Tuning a minibinder against an ArsR-type protein

The target is an HTH arsR-type domain-containing protein from Actinomycetes, and the sequence here may be just one domain of it.

Target sequence: MSLLPQPARADIDFIALMHALADPVRLRMVGLLADGRERTCLGVVEALGMNASTMSHHFRVLRESGVTSTRKTGRVRYVTLRRDDLDARFPGVLDAAIGAVPA

Starting binder, 77 residues: PNDFQVFQIAASVVAQVGRRNPLSDDILRQIFFAYLAFWNKGMTYDELREELKKVDITDAVVDEIVRRVRKLMDENQ

Modelled complex:
């Protein structure tokens, strides 16, 4: 079991965060993760009905910006929202993003 | 604009202003929420300008923000 590379809480950059969240697909991904439950990356792909290769890019952008954390266990990748880190660094921003999720 | 477009405009303005100006993350967050308040409360551009003057930024940066917001709002009708 290993955690894919991500920024430490203190290194989460606000401009990078804004770029990560200003995309309709990535906002929908955040909406799926908003309940705090860990999901498989494949499960997120299936829920959004999108191309797996396209989704790989979006997972990377969210991970590298600090929005999500991804852990790998064997061939399976699990993704969670980094709510505690984001709320500590930038109070209110994640809730604003969740409120903006397209219906 | 819809809720997503409003969020995108907020994020875009903050990113553009932050790239051009040496502003702290806390100041950038204040700008982000000033724009959201502008939209959610139906503020005029003059009212947005007055809210931005409360942030620790120069009048030049306030003018840049209002100009960028106006442009992006017009583009998204």
């Amino acid at each position: 079991m290993s955690l894919l590379p991500q920024p430490a809480r203190a290194d989460i950059d606000f401009i990078a965060l804004m770029h990560a969240l200003a995309d309709p697909v990535r906002l929908r991904m955040v909406g799926l993760l908003a309940d705090g439950r860990e999901r498989t990356c494949l499960g997120v792909v299936e829920a959004l009905g999108m191309n797996a290769s396209t989704m790989s890019h979006h997972f990377r952008v969210l991970r590298e910006s600090g929005v999500t954390s991804t852990r790998k266990t064997g061939r399976v990748r699990y993704v969670t929202l980094r709510r505690d880190d984001l709320d500590a660094r930038f109070p209110g921003v994640l809730d604003a993003a969740i409120g903006a999720v397209p219906a | 604009p819809n809720d997503f477009q409003v969020f995108q405009i907020a994020a875009s303005v903050v990113a553009q202003v932050g790239r051009r100006n040496p502003l702290s993350d806390d100041i950038l967050r204040q700008i982000f929420f000033a724009y959201l308040a502008f939209w959610n409360k139906g503020m005029t551009y003059d009212e947005l300008r007055e809210e931005l003057k409360k942030v620790d930024i120069t009048d030049a940066v306030v003018d840049e923000i209002v100009r960028r917001v106006r442009k992006l709002m017009d583009e998204n009708q």

The target's site is largely helical and hydrophobic, bringing Phe14, Ile15, Met18, Leu21 and Leu27 together with the stretch from Arg89 to Pro102. The binder meets it with its first two helices. Every structure and outcome here comes from a model's prediction rather than an experiment. Each design makes one or more swaps in the template, the best binder so far, and is compared with it.

Design 1. Phe4, in the binder's first helix, rests against target Ala22, Asp23, Pro24, Leu27 and Pro102. Does Phe4Ala improve recognition of the target? Result: No, predicted recognition is about the same. Alanine only grazes target Leu27, Ala100 and Pro102, while binder Gln8 picks up target Pro24, which may compensate.

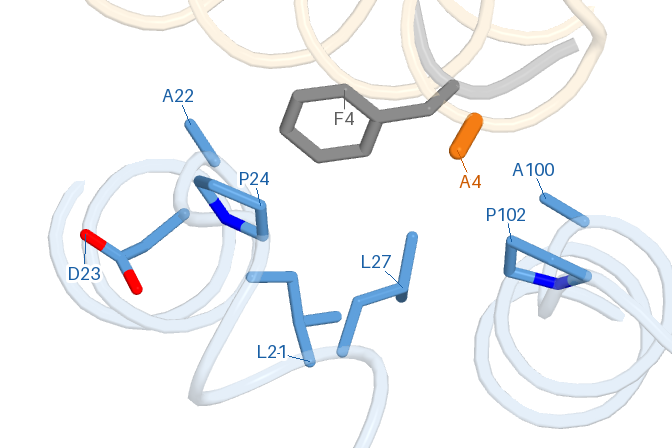
Phe4Ala near target Pro24, Leu27 and Pro102, with the old side chain gray, the new one orange and target residues blue. Each close-up shows one of several predicted models, with close polar atoms joined by dashes; the text goes by what most predictions agree on, which may be fewer bonds.

Design 2. Ser12, also in the first helix, makes no lasting contact with the target. With Ser12Asp, does the binder hold on any differently? Result: Not really; the modelled hold is much as before. Aspartate also stays out of the interface, probably leaving its charge little to act on.

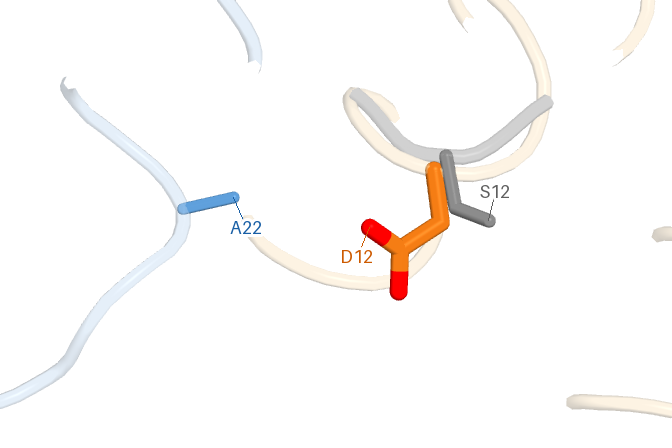
Ser12Asp, shown with target Ala22.

Design 3. In the second helix, Asp25 touches target Phe14 and Phe90 and forms a salt bridge with Arg89, but sits near the target's like-charged Asp13. Binder Arg29 lies against target Phe14, Phe90 and Pro91, hydrogen bonding to the proline's backbone. How does Asp25Ser/Arg29Tyr change affinity? Result: It is predicted to rise, and this becomes the template. Tyr29 keeps arginine's contacts and adds target Val93, Ser25 hydrogen bonds to the backbone of target Phe14, and binder Asp26 takes over the salt bridge. Aromatic packing and reduced repulsion could both contribute.

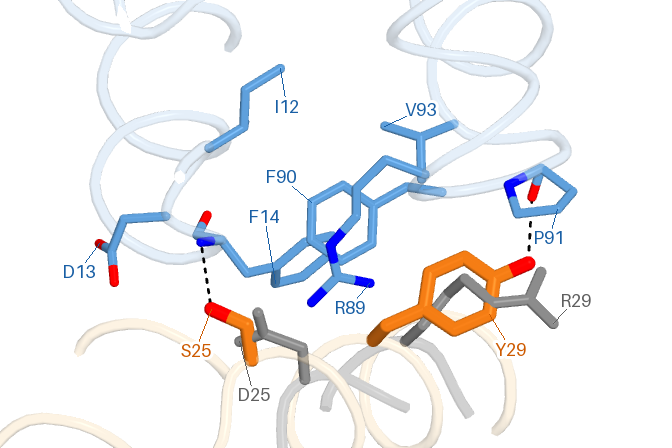
Asp25Ser/Arg29Tyr among target Asp13, Phe14, Arg89, Phe90, Pro91 and Val93.

Design 4. Binder Phe7, in the first helix, meets target Leu21, Ala96, Ala97 and Ala100; binder Phe32, in the second, meets target Phe14, Met18 and Val93. How is binding affected by Phe7Val/Phe32Met? Result: Very negatively, in the prediction. The binder can no longer be placed reliably. Losing both rings plausibly removes too much hydrophobic packing, though neither swap can be singled out.

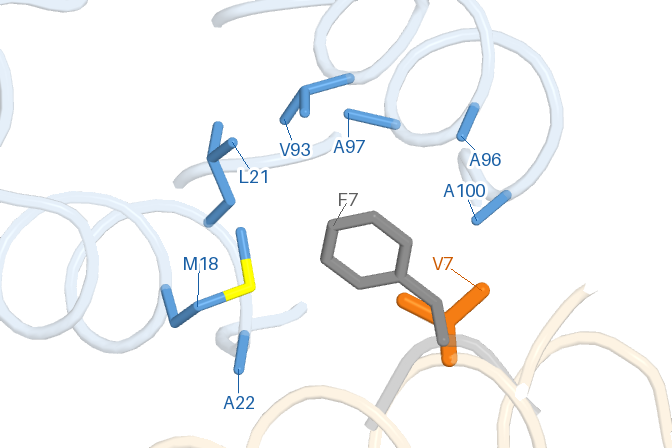
Phe7Val laid onto the earlier design's pose, near target Leu21, Ala96, Ala97 and Ala100.

Design 5. Binder Leu28 touches target Phe14 and Ile15, a helical turn from where binder Phe32 covers target Phe14, Met18 and Val93. Does Leu28Ser/Phe32Val bind less or more avidly than the template? Result: Far less avidly, as modelled. The smaller side chains let go of target Ile15 and Val93, and some first-helix contacts vanish too, suggesting an underfilled interface.

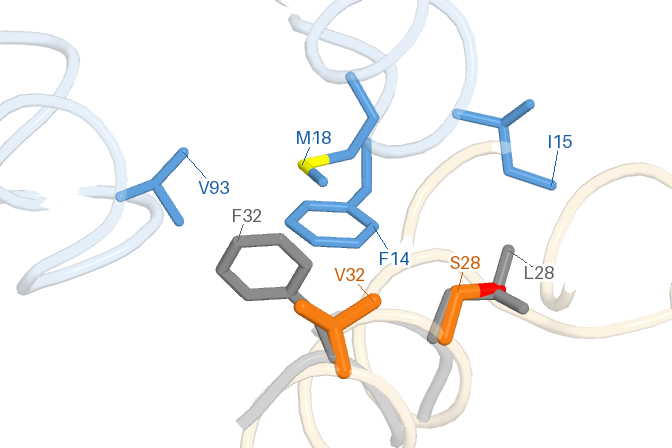
Leu28Ser/Phe32Val beside target Phe14, Ile15, Met18 and Val93.

Design 6. The template's Phe4 contacts target Asp23, Pro24, Leu27 and Pro102, and its Phe7 sits by target Leu21 and the nearby alanines. Does Phe4Trp/Phe7Tyr improve recognition? Result: No, predicted recognition worsens sharply. Trp4 loses target Pro102, while Tyr7 keeps the same partners. That hardly explains the drop, though extra bulk or a buried hydroxyl might.

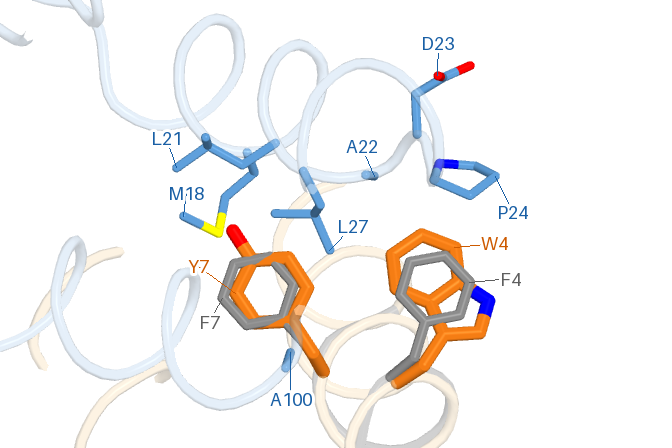
Phe4Trp/Phe7Tyr with target Leu21, Pro24, Leu27 and Ala100.

Design 7. In the second helix, Leu28 leans on target Phe14 and Ile15, and binder Phe33 on target Gly92 and Val93. With Leu28Lys/Phe33Leu, does the binder hold on any differently? Result: Not really, by prediction. Lys28 keeps leucine's partners, perhaps through its long hydrocarbon stem. Leu33 merely brushes target Pro91, so the ring it replaces looks dispensable in this pairing.

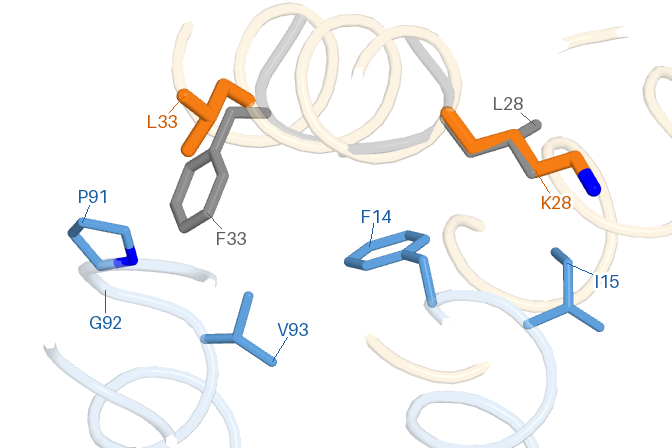
Leu28Lys/Phe33Leu near target Phe14, Ile15, Pro91, Gly92 and Val93.

Design 8. The template still has Leu28 against target Phe14 and Ile15. How does Leu28Tyr change affinity? Result: Computed affinity falls. Tyrosine reaches the same residues, and binder Ser25 gains a hydrogen bond to target Asp13. The contacts do not explain the loss; a rigid ring may simply fit less comfortably.

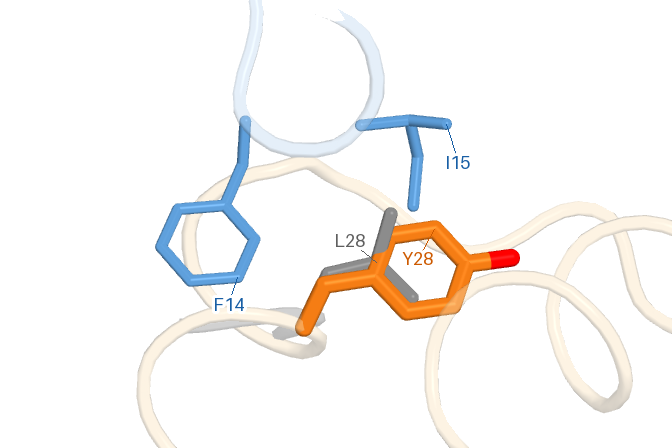
Leu28Tyr beside target Phe14 and Ile15.

Design 9. Binder Asp26 pairs with target Arg89, while binder Leu28 meets target Phe14 and Ile15. How is binding affected by Asp26Gln/Leu28Val? Result: Negatively, and by a large predicted margin. Gln26 gives up the salt bridge. Val28 retains leucine's partners, but binder Ser25 stops nestling against target Phe14. Either the lost charge or the altered packing could be responsible.

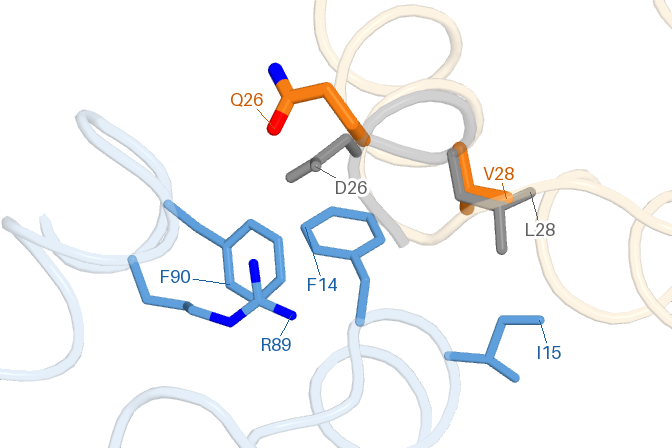
Asp26Gln/Leu28Val with target Phe14, Ile15, Arg89 and Phe90.

Design 10. Ala11, in the first helix, faces target Met18. Does Ala11Ser bind less or more avidly than the template? Result: About equally avidly, as computed. Serine is probably small enough for the same space and keeps the contact, although binder Val14 loses touch with that methionine.

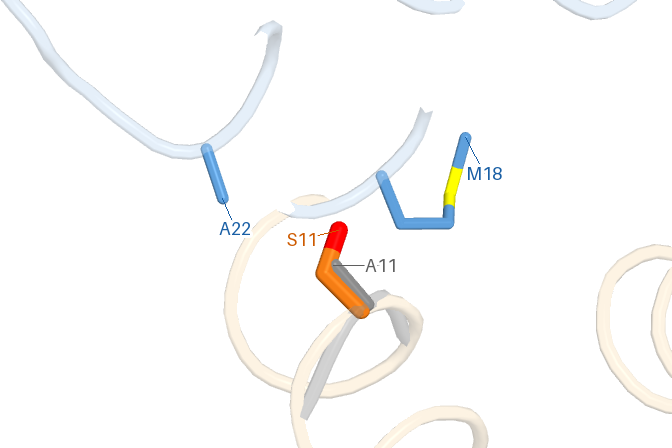
Ala11Ser beside target Met18 and Ala22.

Design 11. Binder Phe4 spans target Asp23, Pro24, Leu27 and Pro102. Does Phe4Gln improve recognition? Result: No, modelled recognition worsens. Glutamine retains only target Leu27 and Pro102, while binder Gln8 gains a hydrogen bond to the backbone of target Ala22. Since alanine is tolerated in the starting binder, the trouble may be a polar amide in greasy surroundings more than the missing ring.

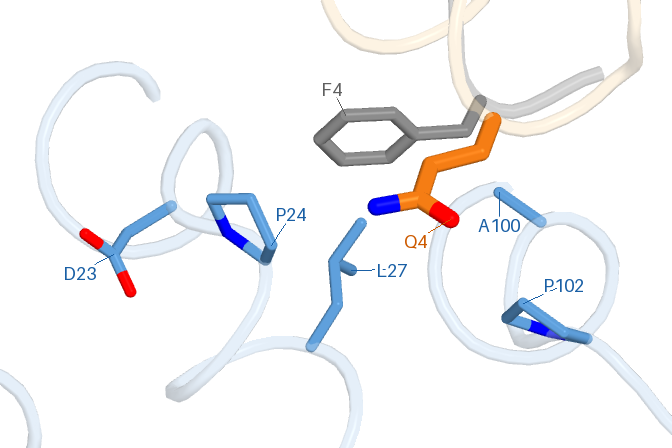
Phe4Gln near target Asp23, Pro24, Leu27 and Pro102.

Design 12. Binder Leu28 lies across target Phe14 and Ile15. With Leu28Val alone, does the binder hold on any differently? Result: Yes, its predicted hold is far weaker. Valine misses target Ile15 this time, and binder Ser25 again loses its packing against target Phe14. Short, beta-branched and less suited to helices, valine probably disturbs the local fit. This swap could account for design 9 by itself.

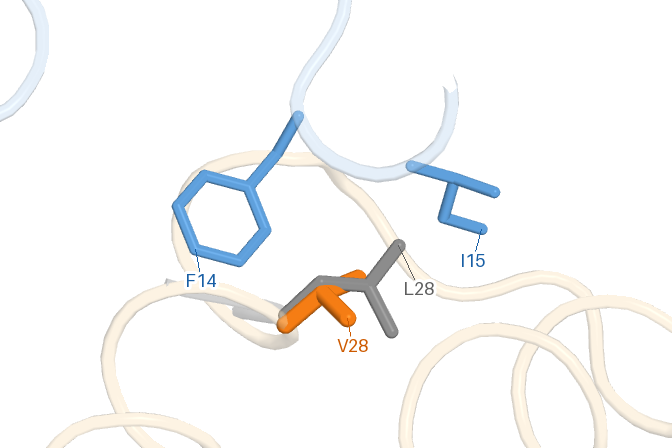
Leu28Val beside target Phe14 and Ile15.

Design 13. Binder Ala11 touches target Met18, and binder Tyr29 covers target Phe14, Phe90, Pro91 and Val93. How does Ala11Val/Tyr29Asn change affinity? Result: It is expected to drop steeply. Val11 adds target Ala22, but Asn29 loses target Pro91 and Val93, and the hydrogen bonds from binder positions 25 and 29 to the target backbone disappear. The missing ring is a plausible cause, as is crowding by valine.

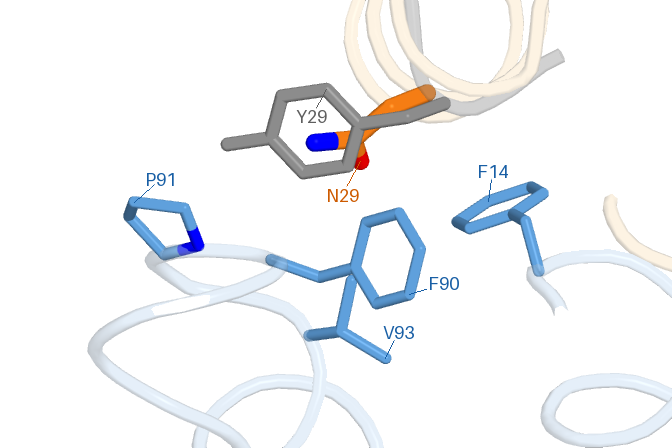
Tyr29Asn with target Phe14, Phe90, Pro91 and Val93.

Design 14. Gln8, in the template's first helix, only skims target Ala22. How is binding affected by Gln8Ile? Result: Positively, in the prediction, and this becomes the template. Isoleucine settles against target Ala22, Pro24 and Leu27, a nonpolar patch that likely suits it better than an amide. Binder Phe4 trades target Asp23 for Arg28 and Val101, and its backbone hydrogen bonds to that of target Ala100.

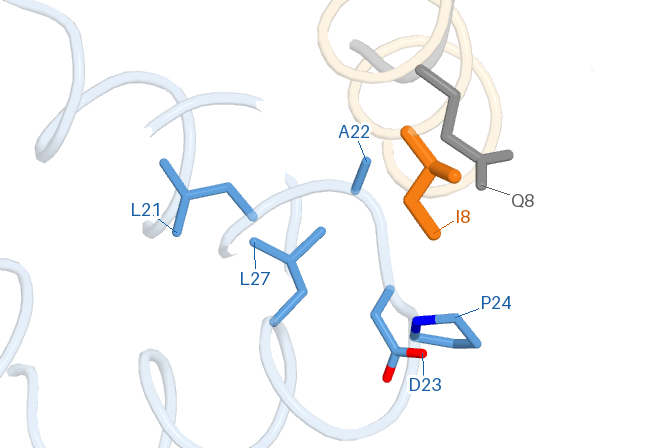
Gln8Ile near target Ala22, Pro24 and Leu27.

Design 15. Farther along that helix, Ala15 contacts target Met18 and His19. Does Ala15Val bind less or more avidly than the template? Result: About equally avidly, by prediction. Valine has the same partners, so its extra carbons seem to find nothing new.

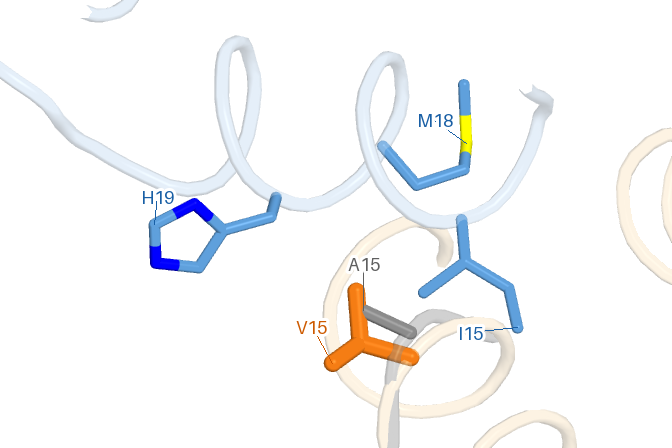
Ala15Val beside target Ile15, Met18 and His19.

Design 16. Pro22 sits in a binder loop, with no persistent partner on the target. Does Pro22Gly improve recognition? Result: No, computed recognition is essentially unaffected. Glycine finds no partner either, and the added flexibility appears harmless.

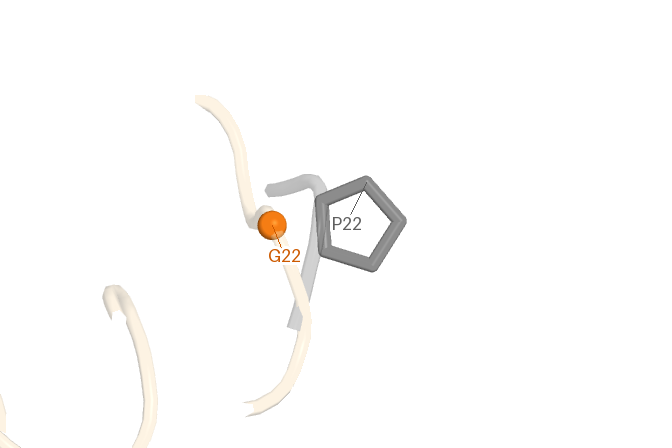
Pro22Gly, with no target residue close enough to draw.

Design 17. In the first helix, Ala11 now touches target Met18 and Ala22, while binder Val14 touches target Phe14 and Met18. With Ala11Glu/Val14Ala, does the binder hold on any differently? Result: Yes, its predicted hold is much weaker, and no dependable bound arrangement emerges. Glutamate may force a charge into a tight hydrophobic spot while alanine removes packing, but the effects cannot be separated.

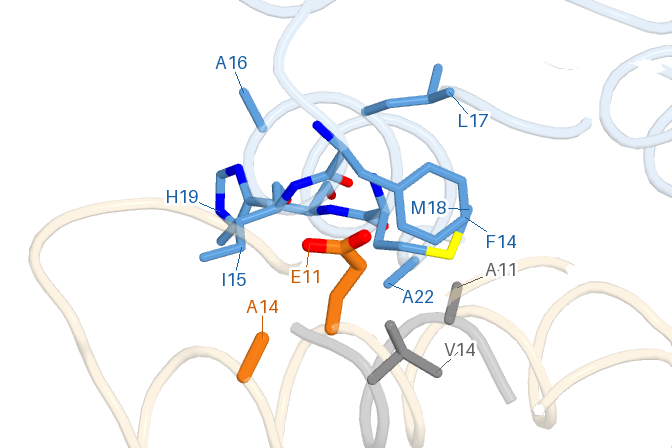
Ala11Glu/Val14Ala laid onto the earlier design's pose, near target Phe14, Met18 and Ala22.

Design 18. The template's Ser25 now rests on target Phe90, and its Asp26 scarcely reaches target Arg89. How does Ser25Asp/Asp26Glu change affinity? Result: Predicted affinity stays about level. Asp25 regains the salt bridge to target Arg89 and contacts target Phe14, hydrogen bonding to its backbone, while Glu26 stays unengaged. Repulsion from target Asp13 may offset those gains. This hints that Tyr29 drives the improvement in design 3, without isolating it.

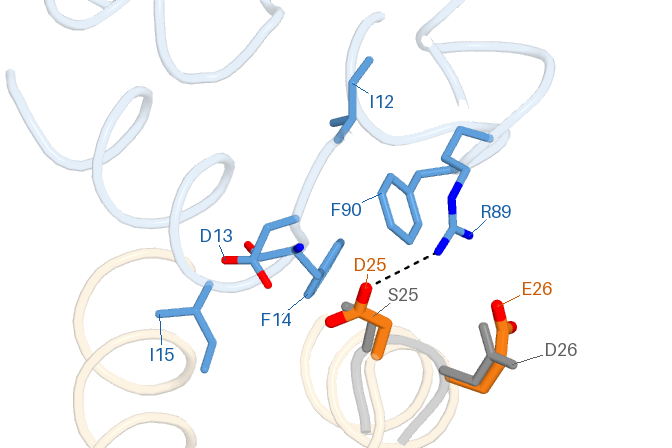
Ser25Asp/Asp26Glu among target Asp13, Phe14, Arg89 and Phe90.

The best binder overall is design 14, carrying Gln8Ile/Asp25Ser/Arg29Tyr. It is predicted to be far better than the start, and its interface is modelled with confidence.

Final binder: PNDFQVFIIAASVVAQVGRRNPLSSDILYQIFFAYLAFWNKGMTYDELREELKKVDITDAVVDEIVRRVRKLMDENQ

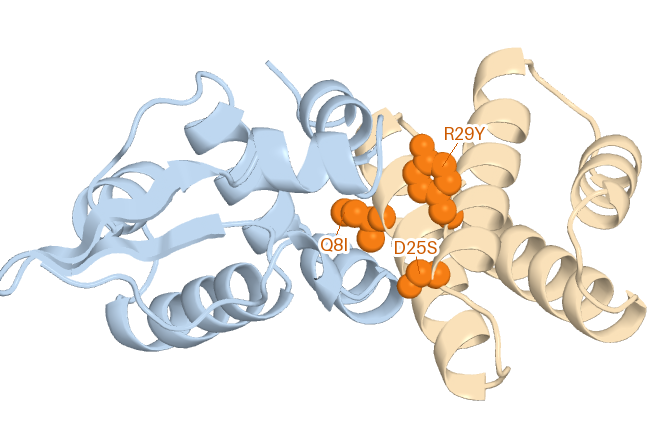
The final complex, with the target pale blue, the binder pale orange and the side chains that differ from the start as orange spheres.

What does this target want? The predictions favor a closely fitted hydrophobic face across two helices. On the binder's first helix, that means isoleucine at 8 for target Ala22, Pro24 and Leu27, and a small residue at 11 facing target Met18. Binder Phe7 and Val14 are worth keeping, though the evidence comes only from paired swaps. Position 4 prefers phenylalanine to glutamine, yet tolerates alanine in the starting binder.

On the second helix, the predictions favor leucine at 28 against target Phe14 and Ile15, with lysine tolerated alongside Phe33Leu. Paired swaps support aromatic rings at 29 and 32 around target Phe14 and Val93. Binder positions 12, 15, 22, 25, 26 and 33 show some latitude.

The changes to avoid, by these predictions, are valine or tyrosine at 28, glutamine at 4, enlarging the rings at 4 and 7 together, and combinations that shrink the central hydrophobic side chains or bring a charge to position 11.